The target was a Knr4/Smi1-like domain-containing protein from Pseudomonadota.

Target sequence: MINIPDYWLDFISKNNLSNKSFEIPDDFDLSGLGADFKVFARSEIDDETSNYYPGINVVKSGYIAVACCLCGSGDPYFINVNDGENGKLYRVYHDDNSIDIVVNNYKDILKFAEPEN

Starting nanobody, numbered sequentially along the chain: EVQVVESGGGLVQPGGSLRLSCAASGFTFTSGIKLIAWYRQAPGNQHERVAIIGRKGTTLYRDSVKGRFTISRDNAKNTGYLQMNSLKSEDTAVYYCATPKRRYSRNYEDWYYWGQGTQVTVSS

Predicted starting complex, target first:
């Protein structure tokens, strides 16, 4: 059981982000590969971080998995508890655990929320 | 149905070069392929990701191939390329082109459409 920061839980609750999809425009995605993801519900955060790679390999460094990849690469997205509130959104590459920043403040994803159907 | 086909493998001496091609077809996406990846698998090993290239040309490489391999793509043809220079015996593997699905699952092999593979053998 991981300790998910309250600021993340508040962020997803207040904005109804659980299971919402986001596509970050290529010009705003600092990783440069295209970021397309669905935000985890709370139980998925625990599971993905603690029970699957790359979460298992990076959790001790403070990384918590917060979204699954929808661009077809399968590389999940993370926050880092050491950043605190308004920290970065990261991408951790499944095959080698390398890490890129996607946006410098995870709250900026709200600019790109996909419409509800 | 999406199909991915590799070509260009072969036998080369250490220090040699090969160029692999990846032709993709059957897409329903109006914007084309989001990214193209090259993987390789030597006997007895897991797949390892060699290089990826995004739609706008941003690339990432496995450390062991940086400076020797160049990934590129032609978006109009839905084709990717892997130029492999300064080949080493450690590069011997079946090379696979992979193009991602918009799908999440617990099995990473399900994240991609895979080609059948092309053999690269580097031996003296």
């Amino acid at each position: 059981m991981i300790n998910i920061p309250d600021y993340w839980l508040d962020f997803i609750s207040k904005n109804n982000l659980s299971n919402k999809s986001f596509e970050i425009p290529d010009d705003f995605d600092l990783s440069g590969l295209g970021a397309d993801f669905k935000v985890f519900a709370r139980s998925e955060i625990d599971d993905e971080t603690s029970n699957y790679y790359p979460g298992i390999n990076v959790v001790k460094s403070g990384y918590i998995a917060v979204a699954c990849c929808l661009c077809g690469s399968g590389d999940p997205y993370f926050i880092n508890v050491n950043d605190g509130e308004n920290g970065k959104l990261y991408r951790v590459y499944h095959d080698d655990n390398s890490i890129d920043i996607v946006v410098n403040n995870y709250k900026d994803i709200l600019k790109f929320a996909e419409p509800e159907n | 149905e999406v199909q991915v086909v590799e070509s260009g493998g072969g036998l080369v001496q250490p220090g040699g070069s090969l160029r692999l091609s990846c032709a993709a077809s059957g897409f329903t996406f109006t914007s084309g392929i989001k990214l193209i990846a090259w993987y390789r698998q030597a006997p007895g090993n897991q797949h390892e990701r060699v290089a990826i290239i995004g739609r706008k040309g941003t690339t990432l490489y496995r450390d062991s191939v940086k400076g020797r391999f160049t990934i590129s793509r032609d978006n109009a043809k839905n084709t990717g390329y892997l130029q492999m220079n300064s080949l080493k015996s450690e590069d011997t593997a079946v090379y696979y082109c992979a193009t991602p699905k918009r799908r999440y699952s617990r099995n990473y092999e399900d994240w991609y459409y895979w080609g059948q593979g092309t053999q690269v053998t580097v031996s003296s």

All structures and changes in binding described here were computed, not measured in the lab.

The first step made G54->A and W111->R in the starting nanobody, and predicted binding stayed about the same. In CDR2, alanine rested against target L33, which glycine had only grazed. In CDR3, arginine lost most of tryptophan's contact with target G74. A gain and a loss may have cancelled, or neither mattered much. The starting design remained the reference, the best design so far and the basis for the next step.

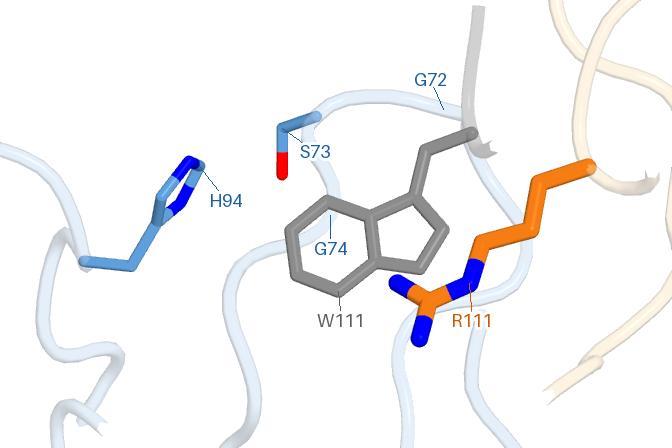
W111->R beside target G72, S73 and G74, with the old side chain in gray, the new one in orange and target residues in blue. Throughout, dashed lines are the polar contacts of just the one model drawn; the discussion ignores those that don't recur across predictions.

R106->I with Y108->E, both in CDR3, was predicted to diminish binding greatly. R106 had formed salt bridges with D47 and E48 on a target helix and leaned on target Y52, whereas Y108 had no consistent partner. The variant could not be placed reliably on the target. Isoleucine cannot pair with carboxylates, which offered one explanation, though the added negative charge may also have hurt.

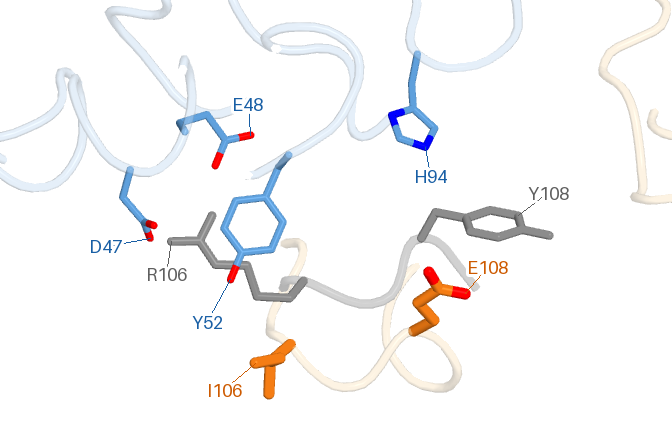
R106->I and Y108->E overlaid on the reference pose, with target D47, E48 and Y52.

Next came K101->G and R102->S, which were predicted to diminish binding. K101 had made no lasting contact, but its CDR3 neighbor R102 had bridged to target D36 and E114 and lain against L70. The new binding geometry was uncertain. Serine was probably too short and neutral to stand in for arginine, and glycine may have loosened the loop.

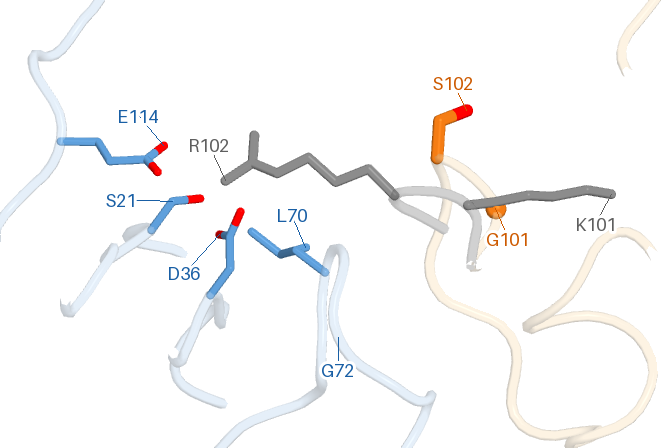
R102->S and K101->G, with target D36, L70 and E114.

In CDR2, K56->H and L60->E together were predicted to diminish binding sharply. K56 had rested on target D26 and L60 on target Y93, and no dependable arrangement emerged without them. Glutamate would plausibly suit an aromatic neighbor less well than leucine, but the two effects could not be separated.

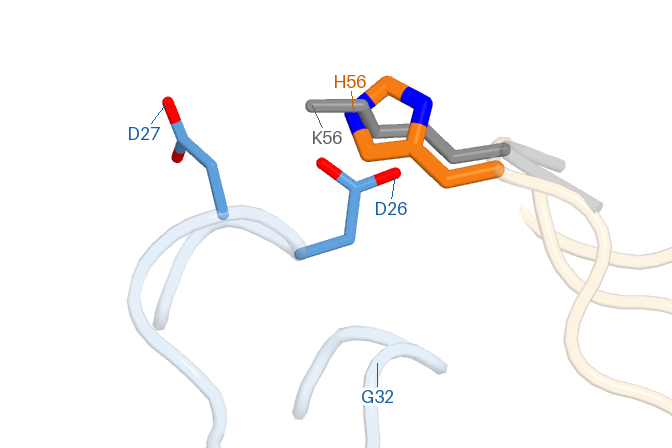
K56->H near target D26, D27 and G32.

Combining R102->S with R106->W was predicted to diminish binding by a wide margin. This removed the CDR3 charges that had paired with target D36 and E114 at one site and D47 and E48 at the other. The variant's placement was doubtful, but the result fitted a need for positive side chains opposite these acidic patches.

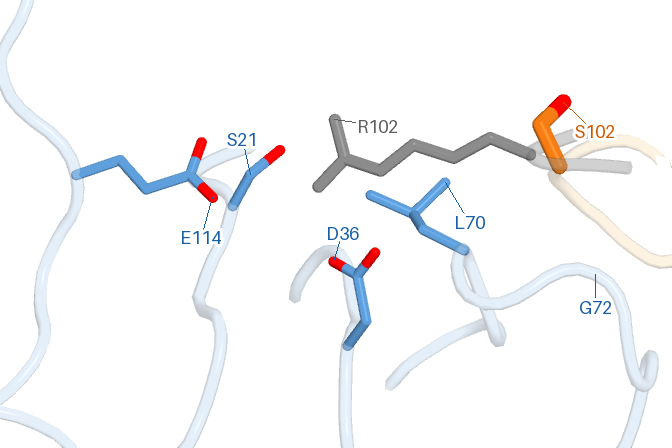
R102->S overlaid on the reference pose, with target D36, L70 and E114.

K56->G with R103->G left predicted binding essentially unchanged. Binder position 56 gave up target D26 and only brushed G32. In CDR3, R103 had skimmed target C69 and L70, and its replacement made a backbone-to-backbone hydrogen bond with L70. Packing on target S73 passed from binder L35 to W111. Neither long side chain seemed essential here, and the reference was kept.

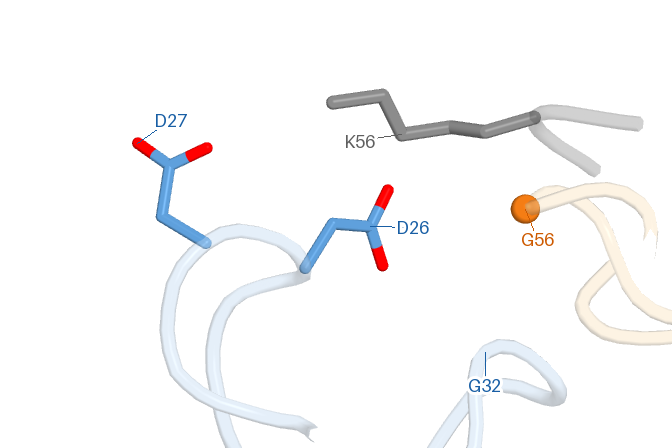
K56->G near target D26, D27 and G32.

The pair K56->R and Y112->K was predicted to diminish binding. K56 had lain against target D26, while Y112 in CDR3 had lightly touched target G72 and S73. Those modest contacts did not explain the decline, and the variant's modelled position was too uncertain to help.

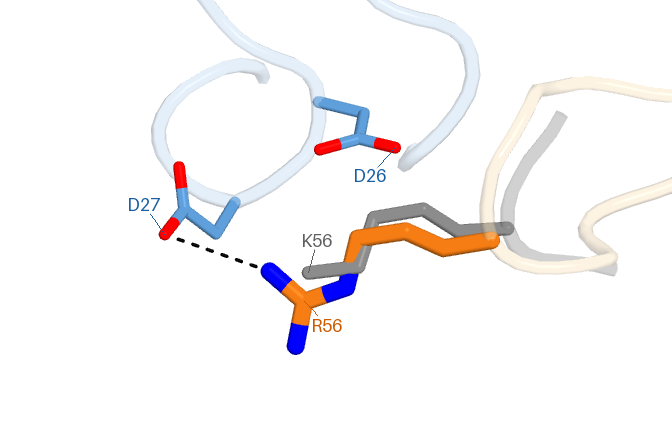
K56->R near target D26 and D27.

G54->S with P100->A was predicted to boost binding greatly. Where glycine had hardly reached target L33, serine packed against it and hydrogen-bonded to the backbone of target G32. A small hydroxyl side chain is well suited to an exposed loop backbone. In CDR3, A100 kept proline's contact with target C71 but not G72, and binder L35 also reached C71. The hydrogen bond was an appealing explanation, although neither substitution was tested alone. This variant became the reference.

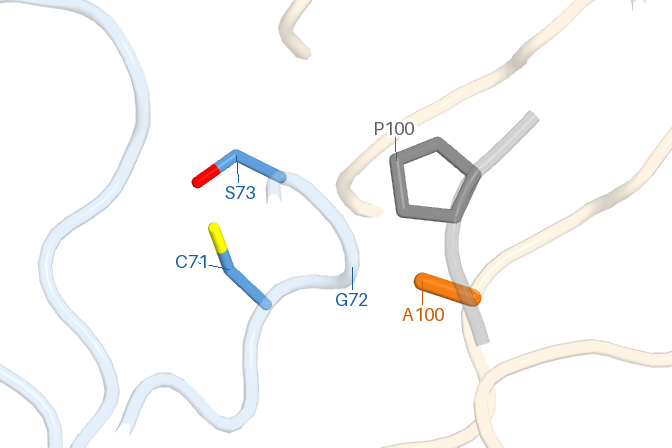
P100->A beside target C71, G72 and S73.

The next step, A100->P with Y104->W, was predicted to boost binding further. The restored proline sat on target C71 as alanine had, and tryptophan, also in CDR3, took over tyrosine's contact with C68 on a target strand. Binder K34 gained contact with target D36, while binder L35 lost target G72. The larger ring may have covered the surface better, but the contacts did not settle the cause. The new reference carried S54, P100 and W104.

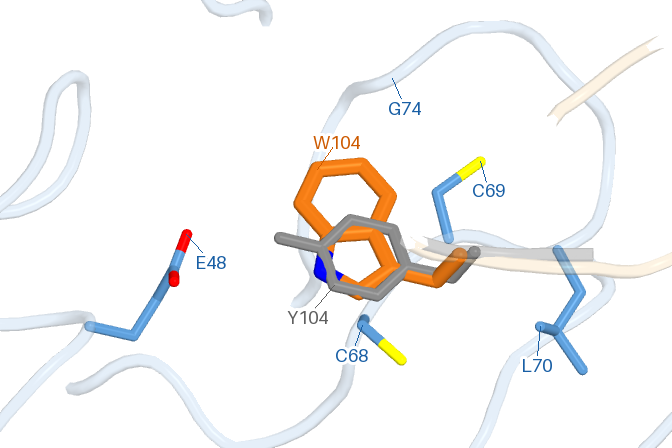
Y104->W with target E48, C68, C69 and L70.

Two CDR2 substitutions, T58->K and L60->I, were predicted to boost binding. Threonine had hydrogen-bonded to the backbone of target G32. Lysine kept the packing on target G32 and L33, hydrogen-bonded instead to the S31 backbone and to Y93, and formed a salt bridge with target D100. Isoleucine preserved leucine's contacts with target L33 and Y93, while binder I52 came away from L33. Lysine's reach and charge were the likelier contributors, though not isolated. Both substitutions entered the reference.

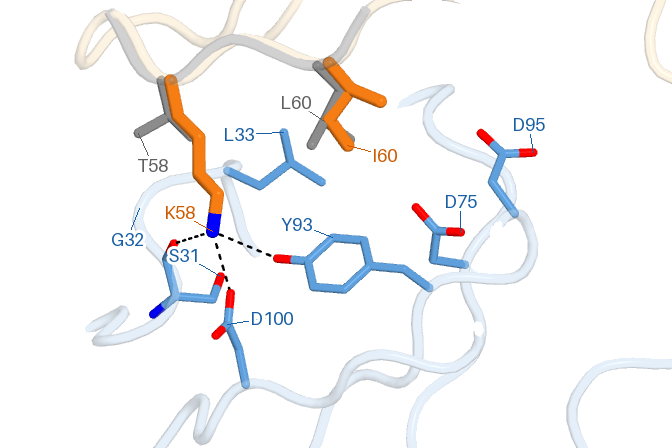
T58->K and L60->I with target S31, G32, L33, Y93 and D100.

Against this reference, I60->V with R102->Y was predicted to diminish binding severely. Valine retained the contacts with target L33 and Y93. Tyrosine lay against target D36 and C71 but could not reproduce arginine's salt bridges to D36 and E114. Among other rearrangements, binder K58 lost its hydrogen bond to target Y93. As with serine earlier, the missing charge at position 102 was a probable cause.

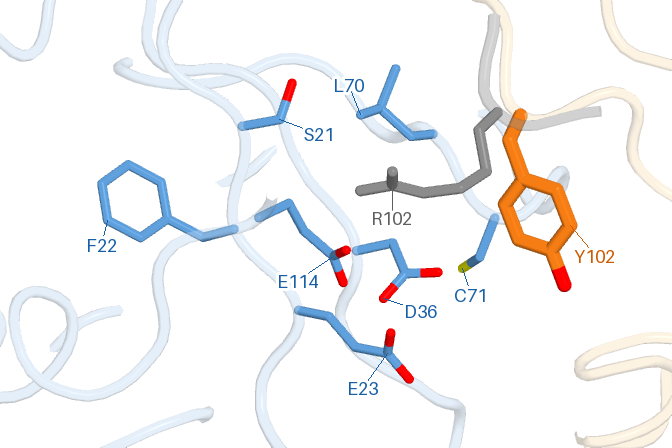
R102->Y with target D36, L70, C71 and E114.

R106->W and W111->R were together predicted to diminish binding greatly. W106 still met target E48 and Y52, but the salt bridges to D47 and E48 were gone. R111 scarcely reached target G74, where tryptophan had covered G72 and G74, and the nanobody shifted on the target. New salt bridges elsewhere, from binder R49 to target D75 and binder K56 to target D27, apparently did not compensate.

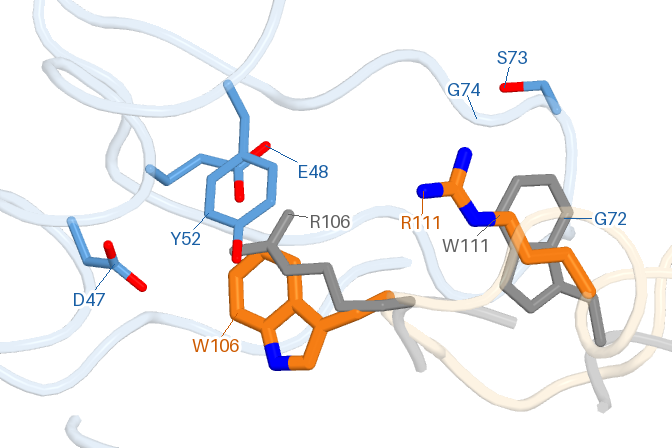
R106->W and W111->R with target D47, E48, Y52, G72 and G74.

Introducing K34->Q and K56->I was predicted to diminish binding. K34 in CDR1 had formed salt bridges with target E23 and D26 and rested against G34 and D36, whereas glutamine kept only a faint contact with E23. I56 still touched target D26 and added G32. The lost CDR1 charge pairing therefore seemed the more likely reason.

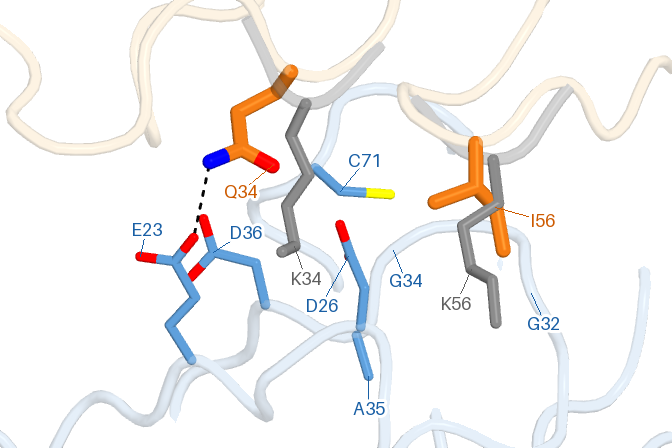
K34->Q and K56->I with target E23, D26, G32 and D36.

K56->G with R106->P was predicted to diminish binding steeply. Neither new residue held a contact, so position 56 gave up target D26 and position 106 gave up target D47, E48 and Y52. Because G56 had been tolerated in an earlier pairing, suspicion fell on proline, which removed the charge and may have bent CDR3.

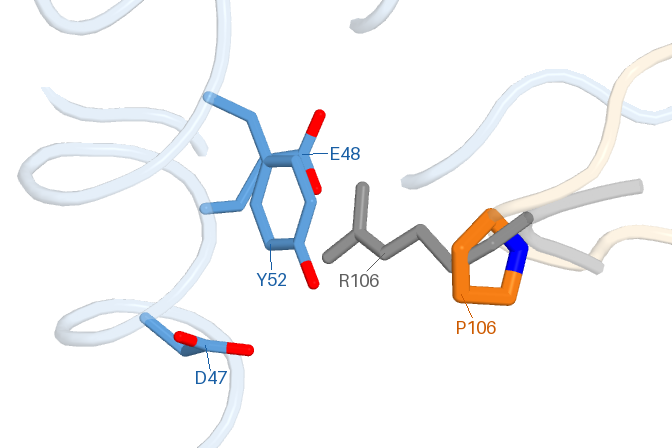
R106->P with target D47, E48 and Y52.

A step pairing K56->W with Y112->Q was predicted to diminish binding greatly. Tryptophan still lay on target D26, and glutamine kept tyrosine's packing on target G72 and the hydrogen bond to its backbone, so the local contacts did not explain the drop. The effect may have been indirect: binder K34 lost its salt bridge to target D26 and contact with target G34, and binder I52 left target S73.

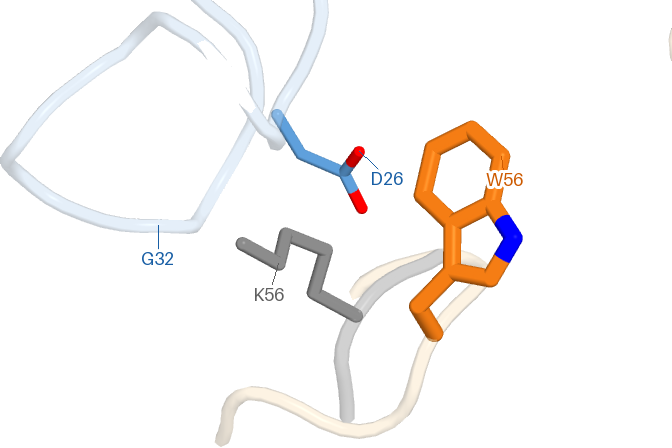
K56->W near target D26 and G32.

R55->H with R106->S was predicted to diminish binding sharply. R55 in CDR2 had paired with target D26, and R106 with target D47 and E48. No trustworthy complex was obtained for the variant. Serine is neutral and histidine mostly so, suggesting that charge pairing suffered in both loops.

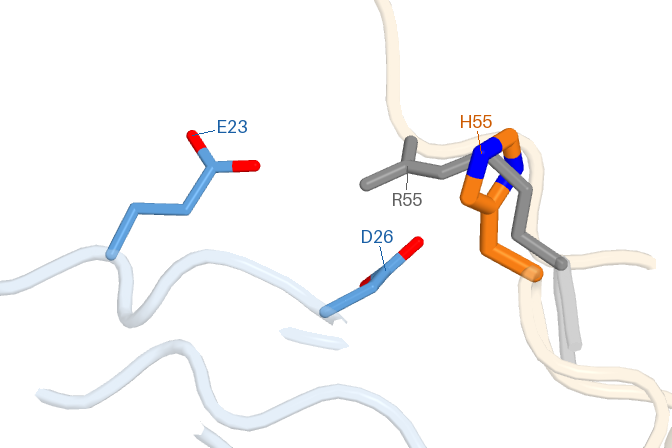
R55->H overlaid on the reference pose, with target E23 and D26.

Making K34->P together with R106->W was predicted to diminish binding by a large amount. Proline only grazed target L33, giving up lysine's salt bridges to E23 and D26. Tryptophan again rested on target E48 and Y52 without arginine's ionic bonds. Packing alone appeared to be a poor replacement for charge, though the blame could not be divided.

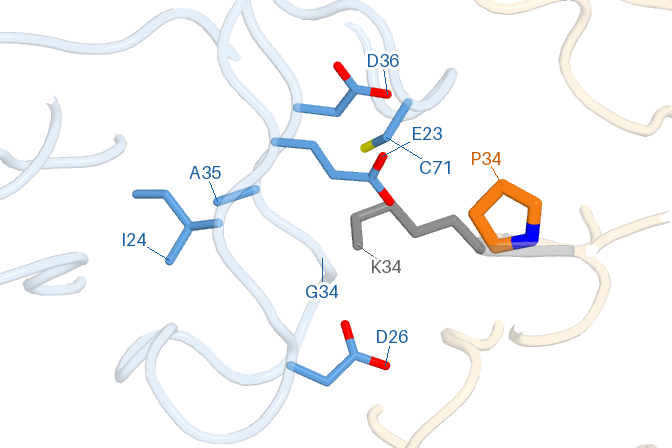
K34->P with target E23, D26, G34 and D36.

The best design overall was the reference established by T58->K and L60->I. It also carried G54->S and Y104->W, and together these substitutions were predicted to boost binding greatly over the start, with a confidently modelled interface.

Final sequence: EVQVVESGGGLVQPGGSLRLSCAASGFTFTSGIKLIAWYRQAPGNQHERVAIISRKGKTIYRDSVKGRFTISRDNAKNTGYLQMNSLKSEDTAVYYCATPKRRWSRNYEDWYYWGQGTQVTVSS

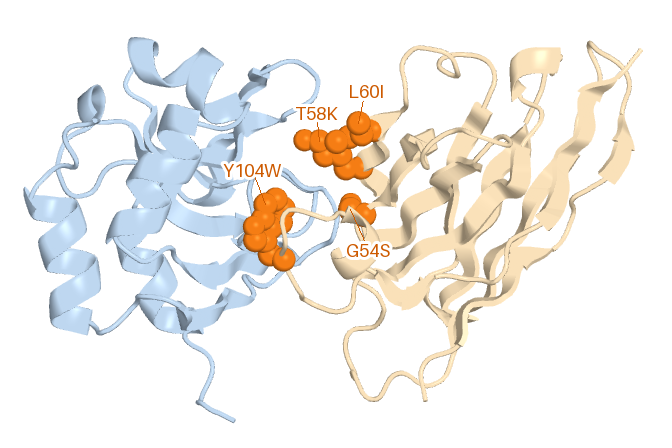
The whole final complex, with the target in pale blue, the binder in pale orange and side chains that differ from the start as orange spheres.

The predictions favored a binder with long, positive side chains facing the target's acidic patches: K34 opposite target E23 and D26, R55 opposite D26, K58 opposite D100, R102 opposite D36 and E114, and R106 opposite D47 and E48. Framework R49, never varied, added a salt bridge to target D95. Around target G32, L33 and Y93, the favored binder had a small hydrogen-bonding serine at 54 and a hydrophobic isoleucine at 60. In CDR3, the rings of P100, W104, W111 and Y112 covered the target's cysteine- and glycine-rich stretch from C68 to G74.

Because substitutions came in pairs, these preferences remained inferences. The clearest thing to avoid was replacing binder R102 or R106, since every variant that did so was predicted to diminish binding, even with a large aromatic in its place. With less evidence, the predictions also disfavored removing the charge at binder position 34 or 55, placing an acid at 60, or replacing Y112.